# Designing a minibinder against the small ribosomal subunit protein bS6c

## The chemical problem

The target was the small ribosomal subunit protein bS6c from the diatom *Phaeodactylum tricornutum*. Its site combines two demands. One is a β-strand whose backbone can pair with a strand from a partner. The other is a greasy sheet surface interrupted by charged and polar side chains. A binder must satisfy the backbone, cover the greasy patches, and avoid burying charge without a partner.

No laboratory measurement of affinity supports what follows: structures and outcomes alike are computed predictions.

Target sequence: MPLLRKYEIMILLTEEFNDSELKTWVFNYAKNLRKFSVCDISVISRGKHNLAYPIETKMKGNYIQLNFSSMPKYITNFSKTLKMDSNVLRFLVFNKQL

Starting minibinder: GEVEMEEDKDGNFYLTGTDPKAVIKVVKERRKQKLKEAKSPKEKEDILKRYGIQFAYLFILFASDKDAKKLYNLFLNQ

Structure prediction before any mutation:
């Protein structure tokens, strides 16, 4: 029986995205998650914010919160996708353990 | 036990926990310890940069807009 865990991923995306590009990026990433039987996907835009210090010369970034349930074994794959994407500046993975 | 924290070479955090305040406390304590162990001003600056962005994420996840600004400013001024 597969064990599903609740995850929240906060993703900092390049300030260069307009709203349309941001929506497209999110749609494609969620589509990738669905390939791994992820469920209860929800996405929250937390807006564009100034950074405390520049990352790769960027002074702002788009904060996206992604909530979903997944087997833990797939989290490494999701993280690798983020690491390899040049539009992703930083991310944080939070496993909500109860 | 209840809070686990890993960081990768690129400054991304992987956190496990049930209580957001306990998670933030563990991340704060690890930053404090790394700053104590730092041997140069450059190393201290790198630690502050790595941890500053990650604290912003935690505060946005767990706090209202007012609380997030307050907590974020506290980490900038430590």
């Amino acid at each position: 029986m597969p064990l599903l865990r609740k995850y929240e991923i906060m993703i900092l995306l390049t300030e260069e995205f307009n709203d349309s590009e941001l929506k497209t990026w999110v749609f494609n990433y969620a589509k990738n998650l669905r390939k791994f039987s992820v469920c209860d996907i929800s996405v929250i835009s937390r807006g564009k914010h100034n950074l405390a210090y520049p990352i790769e010369t960027k002074m702002k970034g788009n904060y996206i919160q992604l909530n979903f349930s997944s087997m833990p074994k797939y989290i490494t794959n999701f993280s690798k996708t983020l690491k390899m994407d040049s539009n992703v500046l930083r991310f944080l993975v939070f496993n909500k353990q109860l | 036990g209840e809070v686990e924290m890993e960081e990768d070479k690129d400054g991304n955090f992987y956190l496990t926990g049930t209580d957001p305040k306990a998670v933030i406390k563990v991340v704060k304590e690890r930053r404090k310890q790394k700053l104590k162990e730092a041997k140069s001003p450059k190393e201290k600056e790198d630690i502050l940069k790595r941890y500053g962005i990650q604290f912003a994420y935690l505060f946005i996840l767990f706090a209202s807009d007012k609380d997030a600004k307050k907590l974020y400013n506290l980490f900038l001024n430590q």

In the starting model, the binder's second strand (Asn12 to Gly17) paired with target residues Phe91 to Gln97. Its second helix lay over target residues Met10, Tyr53, Tyr63 and Leu92, and binder Asp8 formed a salt bridge with target Lys83. This design was the first reference.

## Round 1: p.Ile60Met/p.Phe75Trp

The paired substitutions p.Ile60Met/p.Phe75Trp were predicted to bind better than the reference, and both were carried forward. On helix 2, Ile60 had packed against target Met10, Arg46 and Tyr63; Met60 packed against His49 and Tyr63. On helix 3, Phe75 had no steady target contact, whereas Trp75 reached Ala52. The larger aromatic ring may have helped, but the round does not separate the two changes.

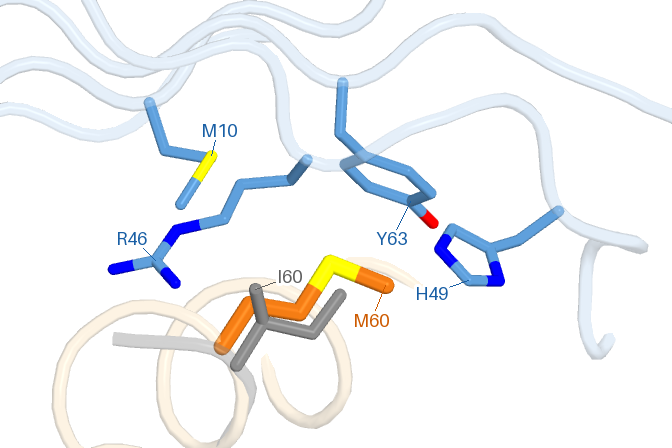
Close-up of p.Ile60Met with target Met10, Arg46, His49 and Tyr63; the old side chain is gray, the new one orange and the target's residues blue. The close-ups each come from a single predicted structure, whose polar contacts are dashed; the text counts only contacts that most of the models share.

## Round 2: p.Phe13His

With p.Phe13His, in strand 2, the modelled interaction became far weaker, and the reference stood. Phe13 had packed on target Leu92 while its backbone paired with Val93. The histidine variant had no reliably predicted placement, so its new contacts cannot be read. A more polar ring probably suited greasy Leu92 less well.

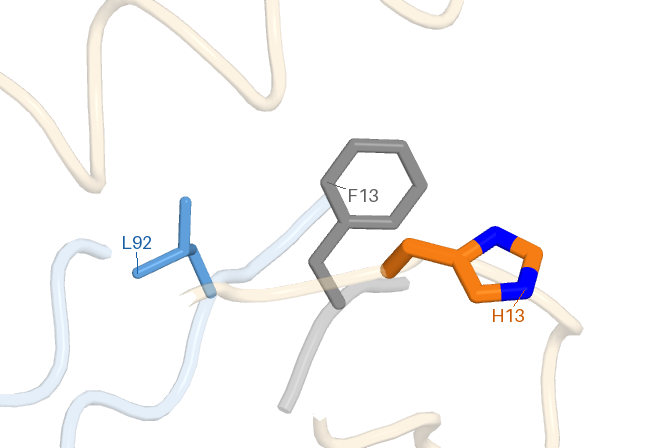
Close-up of p.Phe13His, with the variant laid onto the earlier design's pose, and target Leu92.

## Round 3: p.Thr18Pro

The substitution p.Thr18Pro, in the loop after strand 2, was superior by the computed score and became part of the reference. Thr18 had packed on target Gln97; Pro18 packed on Leu98 instead. Leu15 lost its contact with Phe94 in the same model. Proline's nonpolar ring plausibly suited the leucine better than threonine, with its hydroxyl, had.

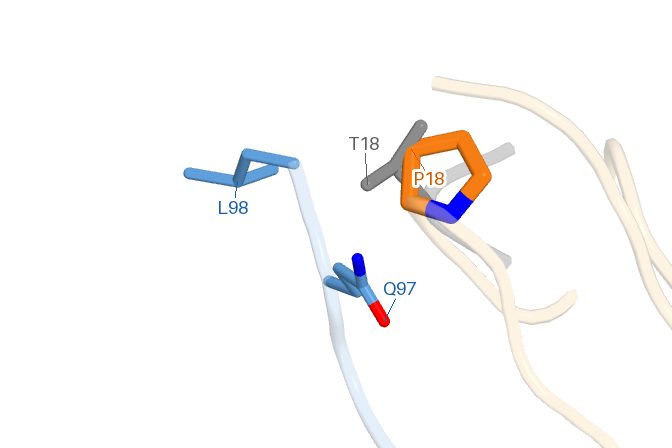
Close-up of p.Thr18Pro with target Gln97 and Leu98.

## Round 4: p.Ala56Asp/p.Met60Ile

Together, p.Ala56Asp/p.Met60Ile were predicted to bind worse, so neither was kept. Both positions lie on helix 2. Ala56 had only grazed target Tyr63, while Asp56 gained a side-chain hydrogen bond to the backbone of Ala52. Ile60 regained Met10 and side-chain packing on Arg46, but lost His49 and the backbone hydrogen bond that Met60 had made to Arg46. That loss may have mattered, though the pairing leaves the cause open.

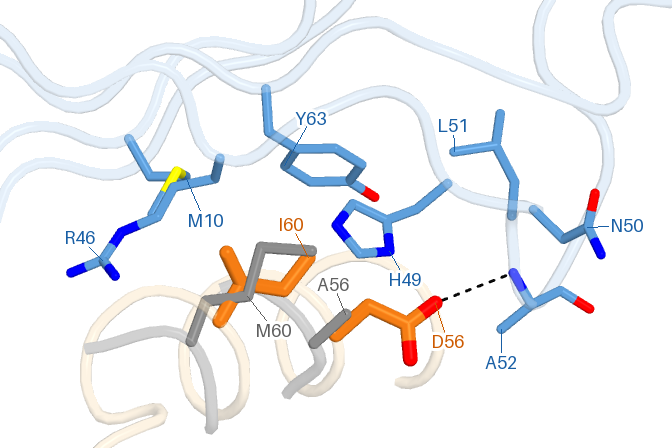
Close-up of p.Met60Ile and p.Ala56Asp with target Met10, Arg46, His49, Asn50, Leu51, Ala52 and Tyr63.

## Round 5: p.Asp10Tyr/p.Asn12Met

The pair p.Asp10Tyr/p.Asn12Met was inferior by a wide margin in the computed ranking, and the reference was unchanged. Asp10, in the loop before strand 2, had made a backbone hydrogen bond to target Arg90. Asn12, at the start of the strand, had used its side chain to hydrogen-bond the backbone of Phe91 and had also packed on that residue. No trustworthy pose emerged for the variant. Methionine cannot replace asparagine's side-chain hydrogen bond, which may be part of the reason; the share owed to Tyr10 is unknown.

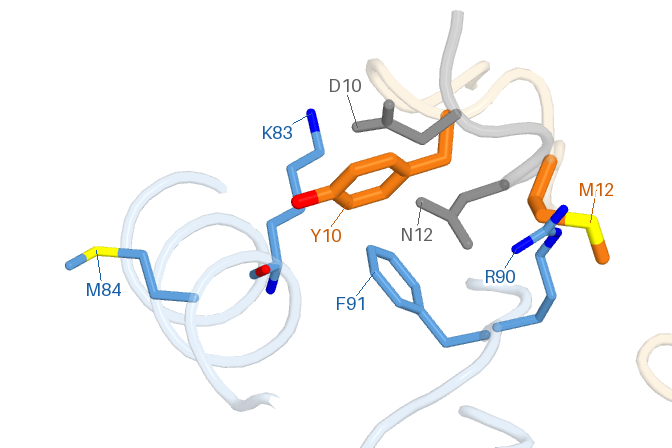
Close-up of p.Asn12Met and p.Asp10Tyr, with the variant laid onto the earlier design's pose, and target Lys83, Met84, Arg90 and Phe91.

## Round 6: p.Gly17Tyr

Substituting p.Gly17Tyr, at the end of strand 2, left the design predicted to bind far worse, and glycine was retained. Gly17 had no side chain to place and paired through its backbone with target Asn95 and Gln97. The tyrosine model was too uncertain to show what replaced that pairing. The likeliest explanation is size: a bulky ring was introduced where the strands ran close together.

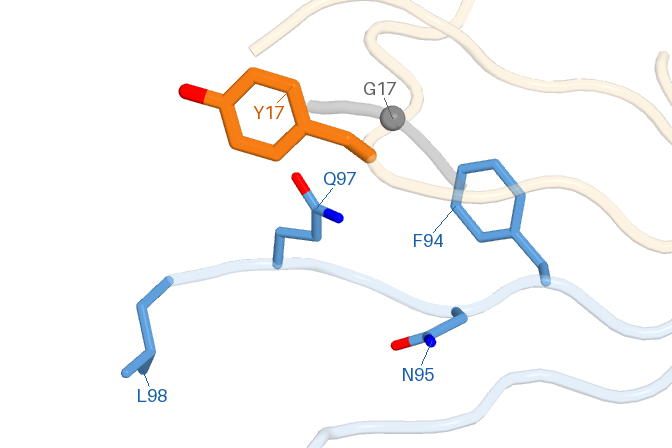
Close-up of p.Gly17Tyr with target Phe94, Asn95, Gln97 and Leu98.

## Round 7: p.Phe13Met/p.Leu61Arg

The modelled interaction weakened with p.Phe13Met/p.Leu61Arg, and the reference was kept. In strand 2, Met13 still packed on target Leu92 and held its backbone pairing with Val93, adding one with Phe91. On helix 2, Leu61 had covered Met10, Gln65 and Phe94; Arg61 exchanged these for a salt bridge with Glu8, close to the like charge of Arg46. Lost greasy contact and charge repulsion could together have outweighed the salt bridge, but the two substitutions were not separated.

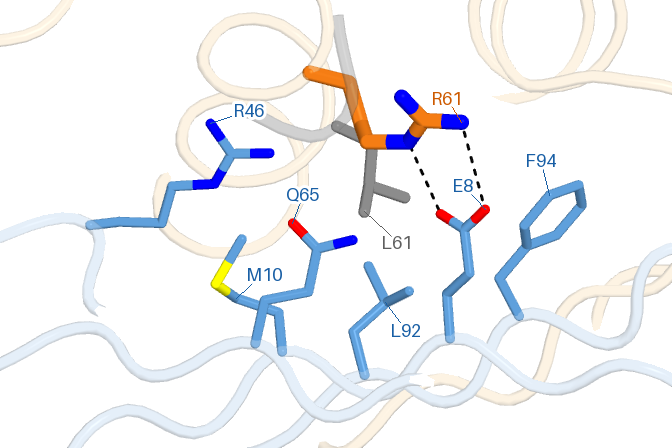
Close-up of p.Leu61Arg with target Glu8, Met10, Arg46, Gln65, Leu92 and Phe94.

## Round 8: p.Gln54Thr

The single substitution p.Gln54Thr, on helix 2, was predicted to bind worse and was set aside. Gln54 had reached the backbone of target Phe91 with a side-chain hydrogen bond and had packed on Leu92. Thr54 lost the bond and only skimmed Leu92, even though Phe13 gained backbone pairing with Phe91. The shorter side chain probably could not span the same gap.

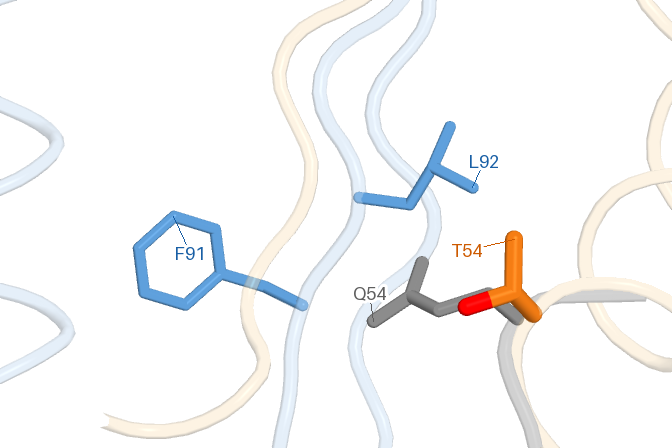
Close-up of p.Gln54Thr with target Phe91 and Leu92.

## Round 9: p.Leu15His/p.Leu61Trp

By the computed score, p.Leu15His/p.Leu61Trp was greatly inferior, and the reference remained in place. Leu15, in the middle of strand 2, had packed on target Leu92 and paired with Val93 and Asn95. Leu61, on helix 2, had covered Met10, Gln65 and Phe94. Neither new side chain could be placed with confidence. Histidine's polarity is a plausible liability against leucine, but the effect of Trp61 cannot be told apart.

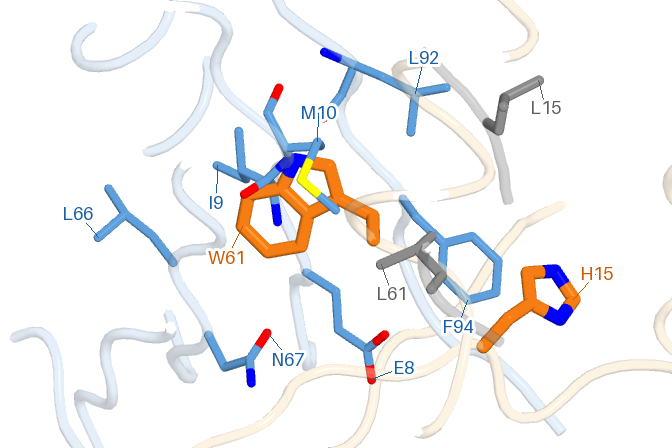
Close-up of p.Leu61Trp and p.Leu15His, with the variant laid onto the earlier design's pose, and target Glu8, Ile9, Met10, Leu66, Asn67, Leu92 and Phe94.

## Round 10: p.Lys49Glu

Reversing a charge on helix 2 with p.Lys49Glu left predicted binding essentially level, and Lys49 was retained. Both lysine and glutamate packed on target Tyr53, and neither formed a salt bridge with the target. The charge itself therefore seems to have counted for little here.

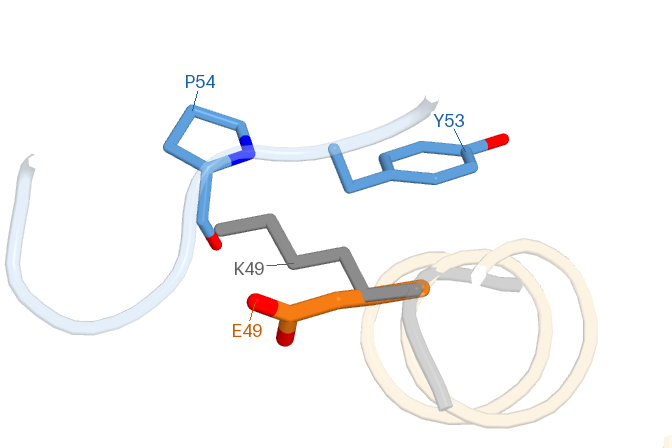
Close-up of p.Lys49Glu with target Tyr53 and Pro54.

## Round 11: p.Gly1Leu/p.Leu15Pro

The pair p.Gly1Leu/p.Leu15Pro was predicted to bind much worse, and neither change was adopted. Gly1, in the leading loop, had hardly met target Gln97. Leu15 had packed on Leu92 and paired with Val93 and Asn95 through its backbone. The resulting pose could not be relied upon. Proline's backbone can form fewer hydrogen bonds than leucine's, a probable handicap in a pairing strand, although Leu1 changed at the same time.

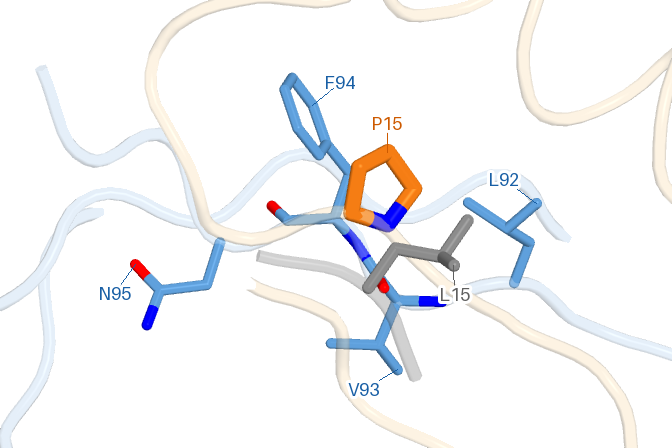
Close-up of p.Leu15Pro, with the variant laid onto the earlier design's pose, and target Leu92, Val93, Phe94 and Asn95.

## Round 12: p.Val23Phe/p.Met60Glu

Substitutions on two helices, p.Val23Phe/p.Met60Glu, gave a weaker modelled interaction, and the reference stayed. On helix 1, Phe23 packed on target Phe94 just as Val23 had. On helix 2, Glu60 kept no steady contact, whereas Met60 had met His49 and Tyr63 and hydrogen-bonded Arg46 through its backbone. The whole pose also shifted. Losing methionine's nonpolar packing may have contributed, but the shift and the second substitution blur the cause.

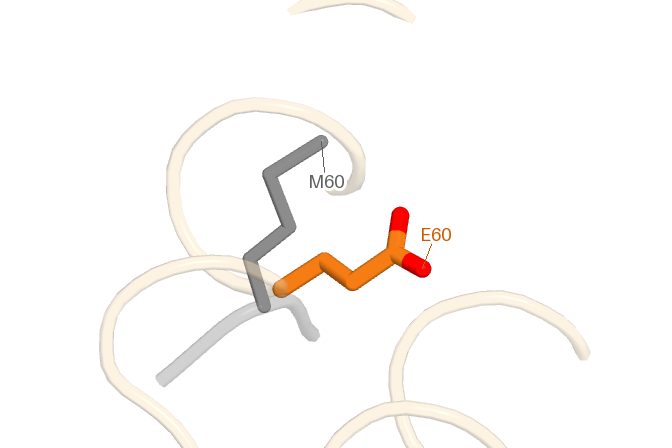
Close-up of p.Met60Glu, with the old binder laid onto the new pose and no target residue close enough to be drawn.

## Round 13: p.Leu15Phe

Alone, p.Leu15Phe was predicted to bind far worse, so Leu15 was kept. Phe15 preserved the packing on target Leu92 and the backbone pairing with Val93 and Asn95, and even added Phe94. Around it, however, Phe13 and Gln54 lost contact with Leu92, and Pro18 lost Leu98. The larger ring may have crowded its neighbors.

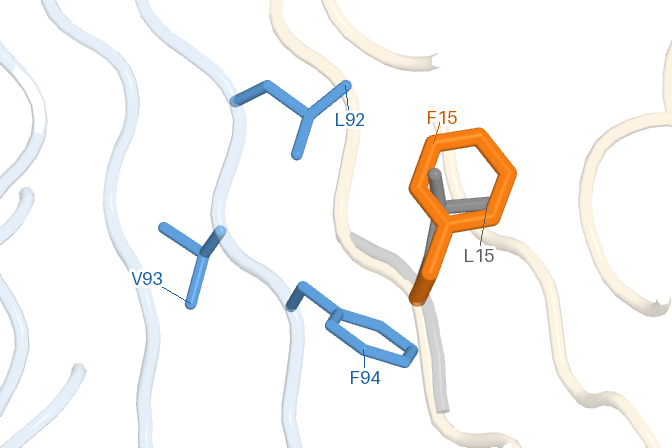
Close-up of p.Leu15Phe with target Leu92, Val93 and Phe94.

## Round 14: p.Tyr57Ile

The substitution p.Tyr57Ile, on helix 2, was superior by a large margin in the computed ranking and entered the reference. Tyr57 had touched target Met10, Leu12, Tyr63, Arg90, Phe91 and Leu92; Ile57 kept only Met10 and Leu92. Ile53 gained Tyr53, while Pro18 and Gln54 lost packing. A compact, wholly nonpolar side chain suits the two residues it kept, but the contacts do not explain so large a gain.

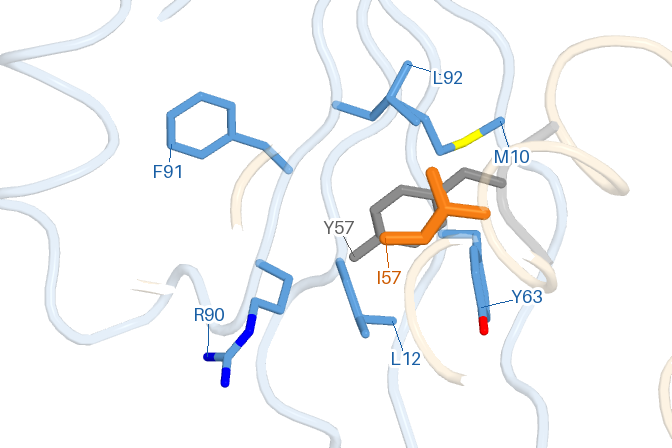
Close-up of p.Tyr57Ile with target Met10, Leu12, Tyr63, Arg90, Phe91 and Leu92.

## Round 15: p.Ala56Asn

Predicted binding was about the same after p.Ala56Asn, and Ala56 was retained. This helix 2 position had only brushed target Tyr63. Asn56 made similarly light contact with Asn50, Leu51, Ala52 and Tyr63, which fits a result close to neutral.

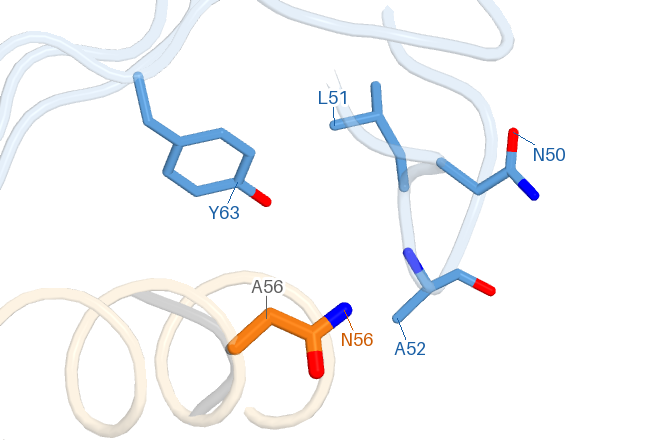
Close-up of p.Ala56Asn with target Asn50, Leu51, Ala52 and Tyr63.

## Round 16: p.Gly17Tyr in the updated reference

Tried again beside Ile57, p.Gly17Tyr was once more predicted to bind far worse, and Gly17 stayed. This time the pose could be read: Tyr17 packed on target Phe94 and Lys96 and kept backbone pairing with Asn95, but lost it with Gln97. Added side-chain contact evidently did not compensate, and the ring's bulk remains the likely problem.

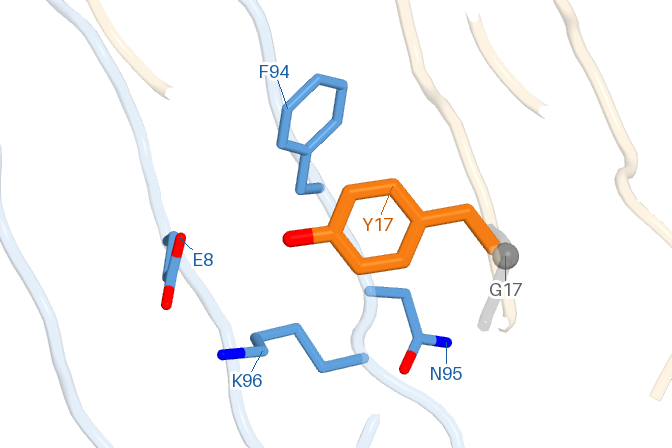
Close-up of p.Gly17Tyr with target Glu8, Phe94, Asn95 and Lys96.

## Round 17: p.Gln54Thr in the updated reference

In the same new setting, p.Gln54Thr made the modelled interaction far weaker, and Gln54 was kept. The side-chain hydrogen bond to the backbone of target Phe91 was lost again, leaving Thr54 a faint touch on Leu92. Lys49 also lost Tyr53, and Ile53 moved from Ile55 to Met59. Threonine's shorter reach again offers the simplest explanation.

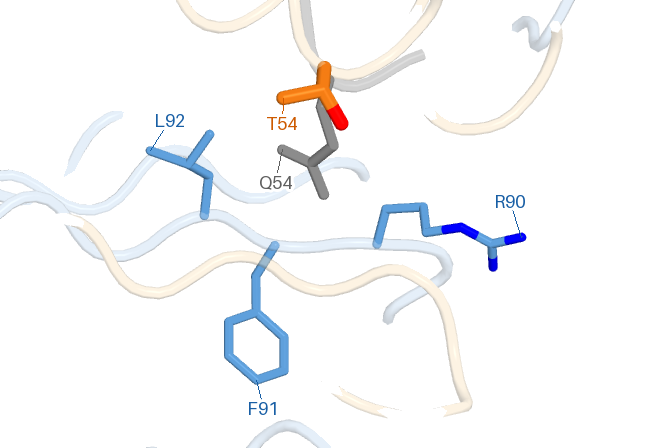
Close-up of p.Gln54Thr with target Arg90, Phe91 and Leu92.

## Round 18: p.Gly52Ala

The small substitution p.Gly52Ala, on helix 2, brought no clear predicted change, and Gly52 was retained. Gly52 had scarcely met target Tyr53; Ala52 packed on it, and neighboring Ile53 gained the target's own Ala52. One added methyl group was perhaps too little to matter.

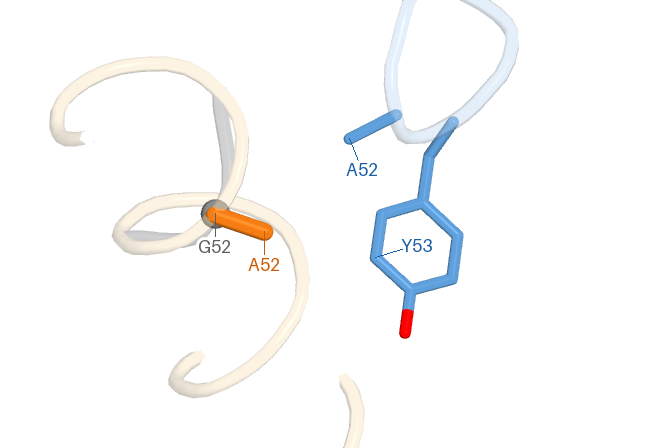
Close-up of p.Gly52Ala with target Ala52 and Tyr53.

## The overall best design

The best design carried p.Thr18Pro, p.Tyr57Ile, p.Ile60Met and p.Phe75Trp, and was predicted to bind far better than the starting minibinder.

Final minibinder: GEVEMEEDKDGNFYLTGPDPKAVIKVVKERRKQKLKEAKSPKEKEDILKRYGIQFAILFMLFASDKDAKKLYNLWLNQ

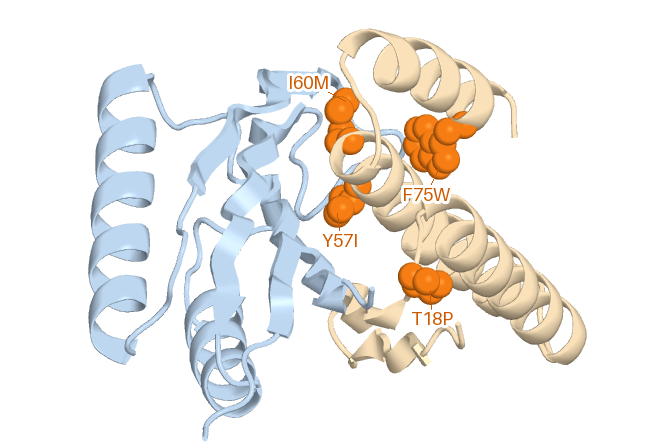
The whole final complex, with the target pale blue, the binder pale orange and the side chains that differ from the start shown as orange spheres.

## What this target wants from a binder

The predictions favor a binder strand that pairs cleanly with target residues Phe91 to Gln97. Position 15 needs leucine: phenylalanine alone was strongly disfavored, and histidine and proline fared no better, though each came with a second change. Position 13 favors phenylalanine over histidine; methionine was tested only alongside Arg61. Position 17 needs glycine, since tyrosine failed in two settings. Asp10 and Asn12 are best left alone, although they were changed only together.

On helix 2, position 54 needs glutamine's length and hydrogen bond to the backbone of Phe91. Position 57 favors isoleucine over tyrosine, a reminder that more contacts need not mean better predicted binding. Leucine at 61 and methionine at 60 look favorable, but every test of either was paired with another change. Proline at 18 was favored beside Leu98, while Trp75 shares its credit with Met60.

Positions 49, 52 and 56 tolerated the single substitutions tried, so they offer room for other design needs. The main things to avoid are bulk at Gly17 and Leu15, a polar ring at Phe13, and a shortened side chain at Gln54.